# Side-chain requirements of a minibinder for a Terrabacteria HTH protein

The target is a helix-turn-helix (HTH) domain-containing protein from the Terrabacteria group, and the sequence used may represent only one domain.

Target sequence: MKTDRRLELLMMLFQADWVSADELAKEFDVTPKTIARDVQYLNDMGIPIHSKRGVSGGYKVDNEFKNINKKTSLKSQEEILKKVIGTDTVSEEQIEYMVNTVEKSLLESSKEWLSFEFKDSRTNQVIEELHSAILNEREIQIIVKGHEDVIGKPEKVVINDDSIFLKLESKNIRILNIDQIRVLR

The site is largely helical, with hydrophobic side chains interspersed among polar and charged ones. The binder is a 67-residue minibinder with three helices.

Starting design: NRILQFALQMLLQAAQEKDLENKARYIGIARLALDYAEEEGTADPKQVKFLKEFLKAVIKQYEKESQ

Predicted complex (target, then binder):
Amino acid sequence: MKTDRRLELLMMLFQADWVSADELAKEFDVTPKTIARDVQYLNDMGIPIHSKRGVSGGYKVDNEFKNINKKTSLKSQEEILKKVIGTDTVSEEQIEYMVNTVEKSLLESSKEWLSFEFKDSRTNQVIEELHSAILNEREIQIIVKGHEDVIGKPEKVVINDDSIFLKLESKNIRILNIDQIRVLR
Amino acid sequence: NRILQFALQMLLQAAQEKDLENKARYIGIARLALDYAEEEGTADPKQVKFLKEFLKAVIKQYEKESQ
Repeated sequence: MKTDRRLELLMMLFQADWVSADELAKEFDVTPKTIARDVQYLNDMGIPIHSKRGVSGGYKVDNEFKNINKKTSLKSQEEILKKVIGTDTVSEEQIEYMVNTVEKSLLESSKEWLSFEFKDSRTNQVIEELHSAILNEREIQIIVKGHEDVIGKPEKVVINDDSIFLKLESKNIRILNIDQIRVLR
Repeated sequence: NRILQFALQMLLQAAQEKDLENKARYIGIARLALDYAEEEGTADPKQVKFLKEFLKAVIKQYEKESQ
């Protein structure tokens, strides 16, 4: 059970920039002191977690360490696995099947029939980030040009006659107005 | 399964990592994730077993590189 919380904490830190100790304590229904002990355990394992004290304090995994980079394509994952495991024990077909099923179970149910292709790479990136946040039920901060930031859990993308919107709790936000998304947890 | 995806990403990173210290850190995280997935019992056992074989292979690679 402690392993459970520590892993979930680490996964949250990999997805975010800074996460406050209070946010983590609330998420896991524990005290901030318990969160600090979990972070110390992870640090003792060698994981580079930075900490800040005070009201704005919190935790962050070192940027270079958590920059595992963008999604590796399924083909690239297969090639890495073939190189490392070899095909003497596990067939090429078993590798392809397992990579596909591990990745696909989270990623692809909606992409099989709907795709968005905007000329603006920023908008394409926003769509990708929204898709991930919706699937993983993550709270996000949305930066909208000329407006106050919006925080909440994204629910779905709505397409109507004139526009494409993100439904975020009680608000509808035009996707083309979104400048940036930040995952909070 | 979110935990298995995380473990896979750590193993892929470890397999490609040239810095032996970071490679060991990614291996440690992957082991933590796979142990949890196995204990929780909600993950497909075949996928857990497959990723444990990948982990063993990456550990063997790491040991060879650290000689």

Initially, binder helix 2 lies against target Leu7, Ile47 and Phe65, helix 3 covers target Leu81, Ile85 and Met98, and helix 1 spans both regions. All structures and binding effects described here are calculated and would need to be confirmed by experiment. Each variant is built from and compared with the reference, the best design so far.

## 1. L32W

L32W in helix 2 is predicted to strengthen binding. Binder Leu32 only grazes target Thr3 and Leu7, whereas tryptophan hydrogen-bonds to target Asp4 and rests against Arg6, Leu7, Leu42 and Met45. The broad indole probably covers surface that leucine cannot reach. This variant becomes the reference.

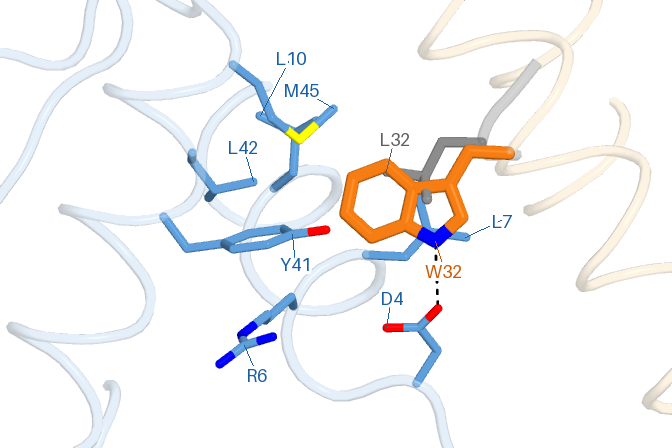
L32W, with the old side chain in gray, the new one in orange, and target residues including Asp4, Leu7, Leu42 and Met45 in blue. Each close-up shows one of several predicted models, with close polar atoms joined by dashes; the text follows the consensus of the predictions, so the two can differ.

## 2. Y36E

Predicted binding is essentially unchanged by Y36E in helix 2. Binder Tyr36 lies against target Thr3, Asp4 and Leu7. Glutamate keeps the latter two contacts and hydrogen-bonds to the Asp4 backbone, but repulsion between the two acids may offset that gain. The reference stands.

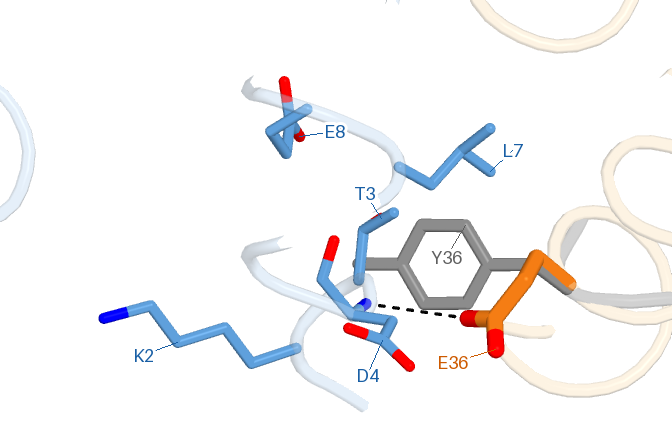
Y36E beside target Thr3, Asp4 and Leu7.

## 3. R2W, Q5E, R25I and Y26K

With R2W and Q5E in helix 1 and R25I and Y26K in helix 2, predicted affinity falls. Binder position 2 exchanges a salt bridge to target Glu8 for contact with Gln15. Binder Glu5 pairs with target Lys71 but approaches the like-charged Glu103, while Ile25 cannot reproduce arginine's hydrogen bond to the target Gly46 backbone. Binder Lys26 preserves tyrosine's contacts with target Phe65. Poorer charge matching is a plausible cause, and the set is discarded.

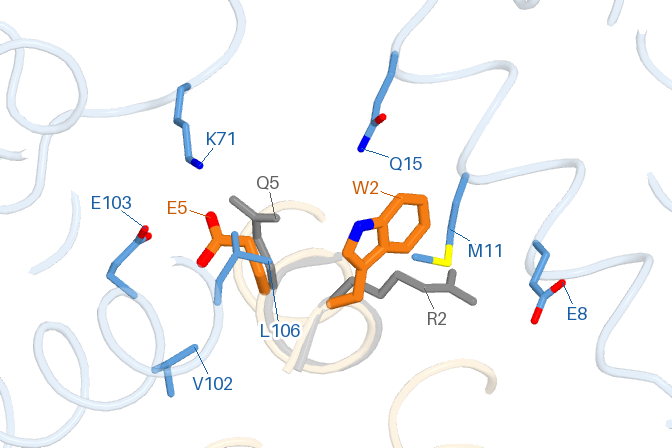
Q5E and R2W near target Glu8, Gln15, Lys71 and Glu103.

## 4. R25I, Y36E and Q61R

Combining R25I and Y36E with Q61R in helix 3 leaves predicted binding about the same. Binder Ile25 still touches target Gly46 and Phe65, and Glu36 behaves as before. Where glutamine only skimmed target Val84, binder Arg61 contacts it and hydrogen-bonds to the Lys83 backbone. These exchanges bring no evident net benefit, and none is kept.

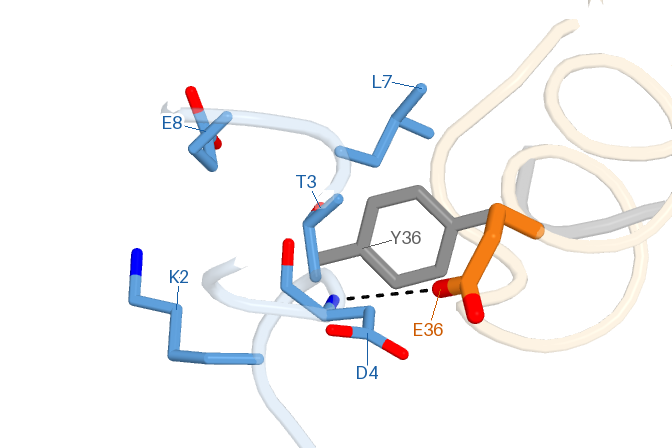
Y36E in variant 4, with target Thr3, Asp4 and Leu7.

## 5. L8Y, R25I, Y36E and E65Q

The variant carrying L8Y, R25I, Y36E and E65Q is a better predicted binder. In helix 1, binder Leu8 contacts target Val102 and Glu103; tyrosine retains Val102, reaches Leu81 and hydrogen-bonds to Gln77. A ring with a polar tip suits this mixed surface.

Binder position 65 has no persistent target contact, and the helix 2 mutations already appeared in a neutral variant. L8Y is therefore the likeliest contributor, although it is not tested alone. All four mutations enter the reference.

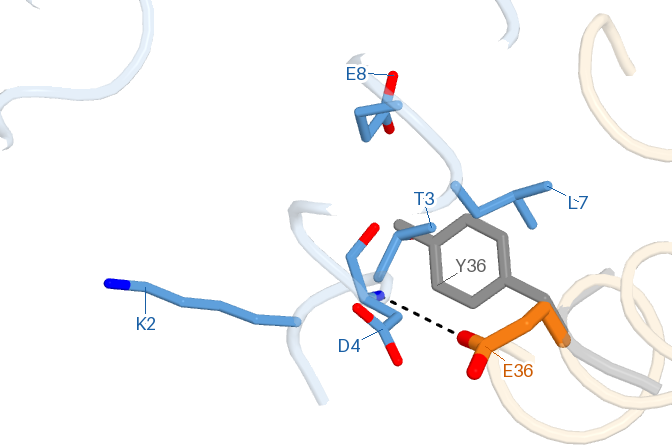
Y36E in variant 5, next to target Asp4 and Leu7.

## 6. N22M

N22M in helix 2 has no clear effect on predicted affinity. Both asparagine and methionine lean on target Phe65, and the more hydrophobic side chain finds no further partner. The reference keeps Asn22.

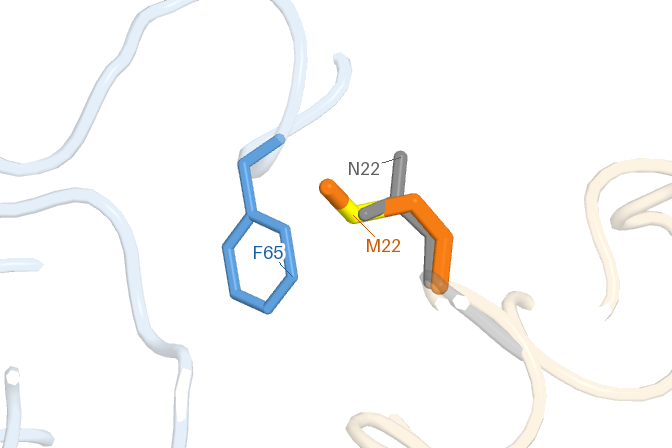
N22M against target Phe65.

## 7. Q16K, F54H and A57L

Together, Q16K, F54H and A57L are strongly disfavored by the calculation. In helix 3, binder Phe54 covers target Leu81, Val84 and Ile85, but histidine only brushes Leu81 and Val102. The binder shifts, and position 57 moves from target Val84 and Ile85 to Met98. Binder Lys16 retains contact with target Ile80. A more polar ring and a bulkier neighbor probably fit this hydrophobic patch badly. The reference is retained.

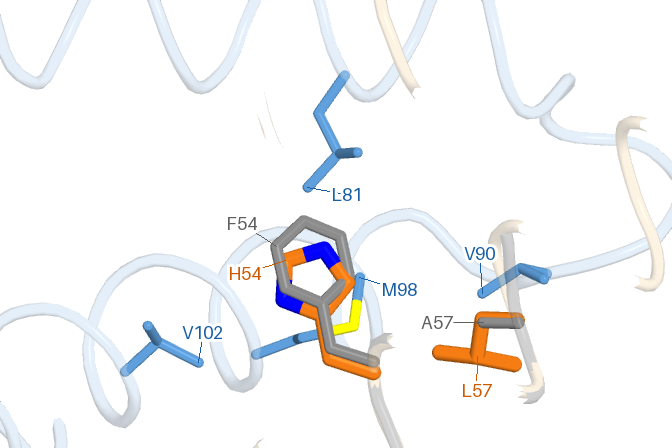
F54H and A57L near target Leu81, Met98 and Val102, with the old binder superimposed on the new pose.

## 8. K46Q

After K46Q in helix 3, predicted binding is effectively unchanged. Lysine and glutamine each make only glancing contact with target Met98, so the charge appears to matter little. The mutation is not adopted.

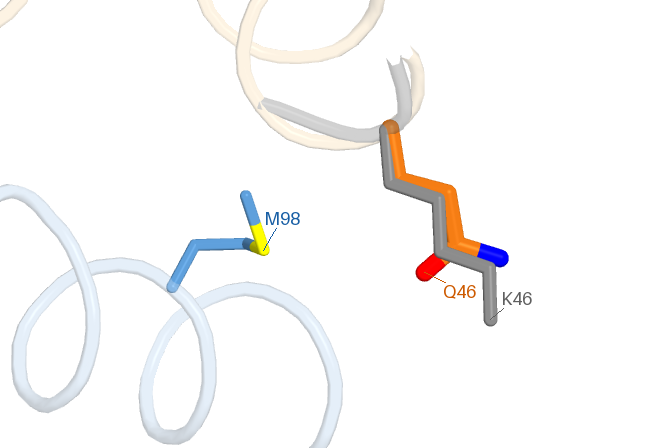
K46Q near target Met98.

## 9. Q5R, K46I and F50T

Predicted affinity rises with Q5R, K46I and F50T. Binder position 5 moves from target Leu106 to Glu103, where arginine offers a complementary charge. Binder Ile46 settles against target Gln94 and Tyr97, which lysine did not engage. Binder Thr50 gives up phenylalanine's contacts with target Leu81 and Ile85, keeps Ile95 and Met98, and adds Val90.

Binder Asp44 also gains a hydrogen bond to target Tyr97. The two branched side chains may seat helix 3 better, though their contributions cannot be separated from that of Arg5. This variant becomes the reference.

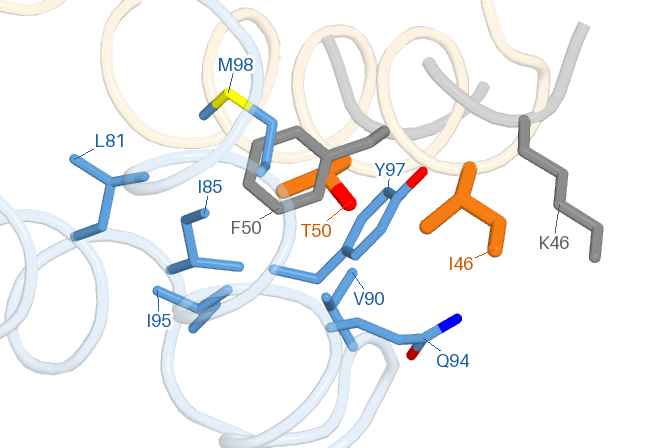
F50T and K46I among target Val90, Gln94, Ile95, Tyr97 and Met98.

## 10. Y8F, Q13N, W32M and T50F

Y8F, Q13N, W32M and T50F jointly reduce predicted binding. Binder Phe8 lacks the hydroxyl that bonded to target Gln77, and Met32 retains only target Met45 from tryptophan's broad footprint. Binder Asn13 still touches target Ile68. Binder Phe50 regains target Leu81 but loses Val90 and Ile95, and Asp44 leaves target Tyr97. Several losses may contribute, and the reference stands.

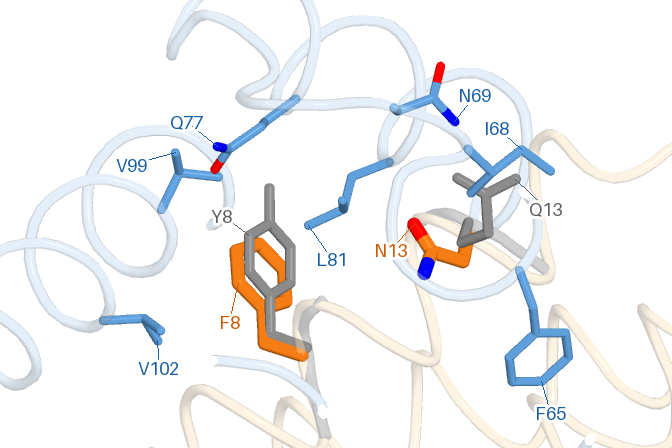
Y8F and Q13N with target Ile68, Gln77, Leu81 and Val102.

## 11. E53N

E53N in helix 3 is predicted to weaken binding. Binder Glu53 hydrogen-bonds to target Thr89 and touches Val90, whereas asparagine keeps only the Val90 contact. The shorter, neutral side chain probably cannot engage this loop as well, so glutamate stays.

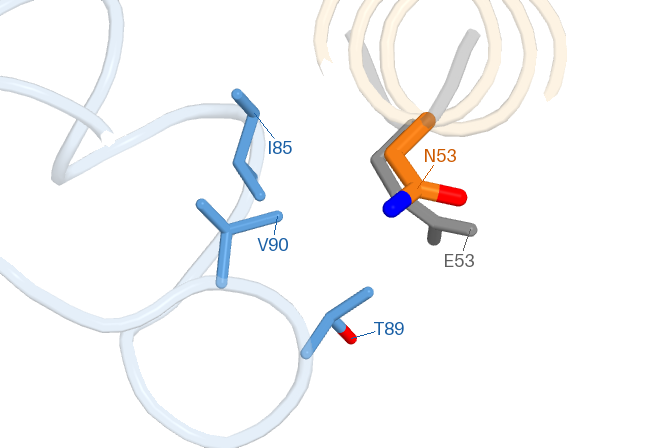
E53N beside target Thr89 and Val90.

## 12. R5N, Y8S, A33P and F54L

R5N, Y8S, A33P and F54L yield a much poorer predicted binder. Binder Ser8 loses the hydrogen bond to target Gln77 and nearly all of tyrosine's packing. Binder Asn5 moves from target Glu103 to Ser105 and Ser109, and Leu54 no longer reaches target Val84. Binder Pro33 still contacts target Leu7 but may distort helix 2. Lost aromatic surface and helix strain are both plausible causes, and the set is dropped.

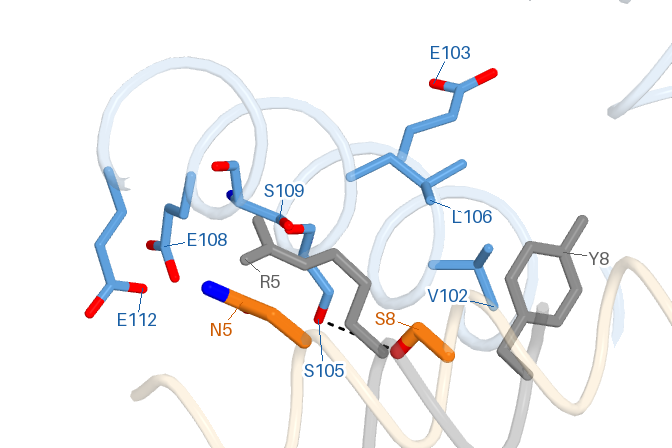
Y8S and R5N near target Val102, Glu103, Ser105 and Ser109.

## 13. R2W, I3L, L12Y and N22D

The calculation disfavors the combination of R2W, I3L, L12Y and N22D. Binder Trp2 adds packing but again forfeits the salt bridge to target Glu8, and position 3 trades target Thr3 and Met11 for Leu7. Binder Asp22 stays on target Phe65. Binder Tyr12 gains a hydrogen bond to target Thr72, but neighboring Tyr8 and Gln16 lose packing on target Gln77 and Ile80, respectively, which suggests crowding. The reference is kept.

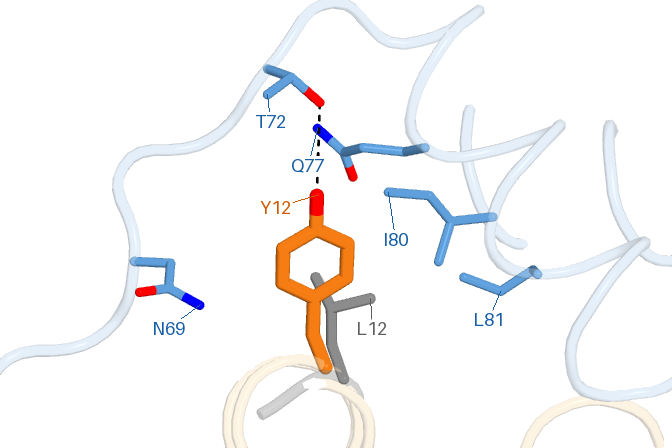
L12Y among target Thr72, Gln77, Ile80 and Leu81.

## 14. L12H, Q16K and E53D

Predicted affinity falls sharply with L12H, Q16K and E53D. Binder His12 loses leucine's contacts with target Asn69 and Ile80. Binder Lys16 has no stable partner, whereas glutamine hydrogen-bonds to target Asn69 and touches Ile80. Binder Asp53 keeps its charge but loses the bond to target Thr89, suggesting, as in variant 11, that length matters. None is carried forward.

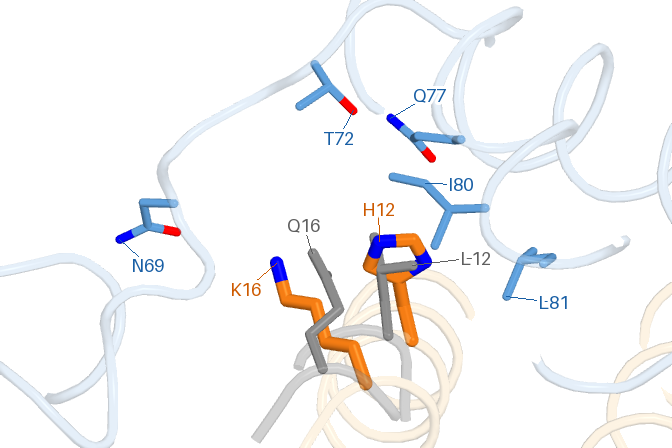
L12H and Q16K near target Asn69, Gln77 and Ile80.

## 15. L51R

Predicted binding is reduced by L51R in helix 3. Binder Leu51 rests on target Met98, while arginine only skims Met98 and Val102, and binder Asp44 loses its hold on target Tyr97. A charged side chain probably suits this nonpolar surface poorly. Leucine is retained.

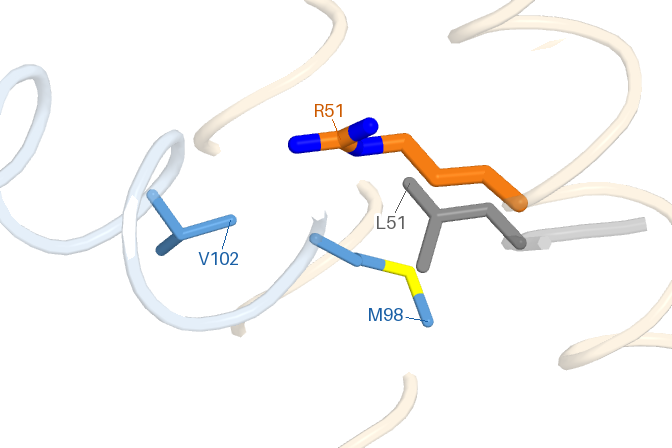
L51R beside target Met98 and Val102.

## What the target requires of a binder

The best design is variant 9, a far better predicted binder than the starting design, with a confidently modelled interface. It carries Q5R, L8Y, R25I, L32W, Y36E, K46I, F50T and E65Q.

Final design: NRILRFAYQMLLQAAQEKDLENKAIYIGIARWALDEAEEEGTADPIQVKTLKEFLKAVIKQYEKQSQ

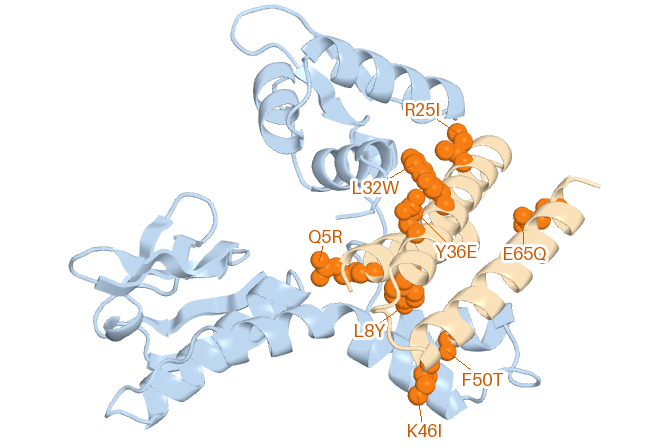
The final complex, with the target in pale blue, the binder in pale orange and the mutated side chains as orange spheres.

Single mutations give the clearest guidance. The predictions favor tryptophan at binder position 32, covering target Leu7, Leu42 and Met45; leucine at 51, against target Met98; and glutamate at 53, long enough to bond to target Thr89. Positions 22 and 36 tolerate the individual substitutions tried.

Combined mutations suggest, less certainly, tyrosine at binder position 8 for target Gln77 and Leu81, and phenylalanine at 54 for target Leu81, Val84 and Ile85. They also favor Leu12 and Gln16 over target Asn69 and Ile80, Ile46 and Thr50 along the target surface around Tyr97 and Met98, and arginines at 2 and 5 near target Glu8 and Glu103.

The predictions argue against shrinking the aromatic side chains at binder positions 8, 32 and 54, shortening Glu53, introducing proline into helix 2, or placing polar or charged groups against the target's hydrophobic patches.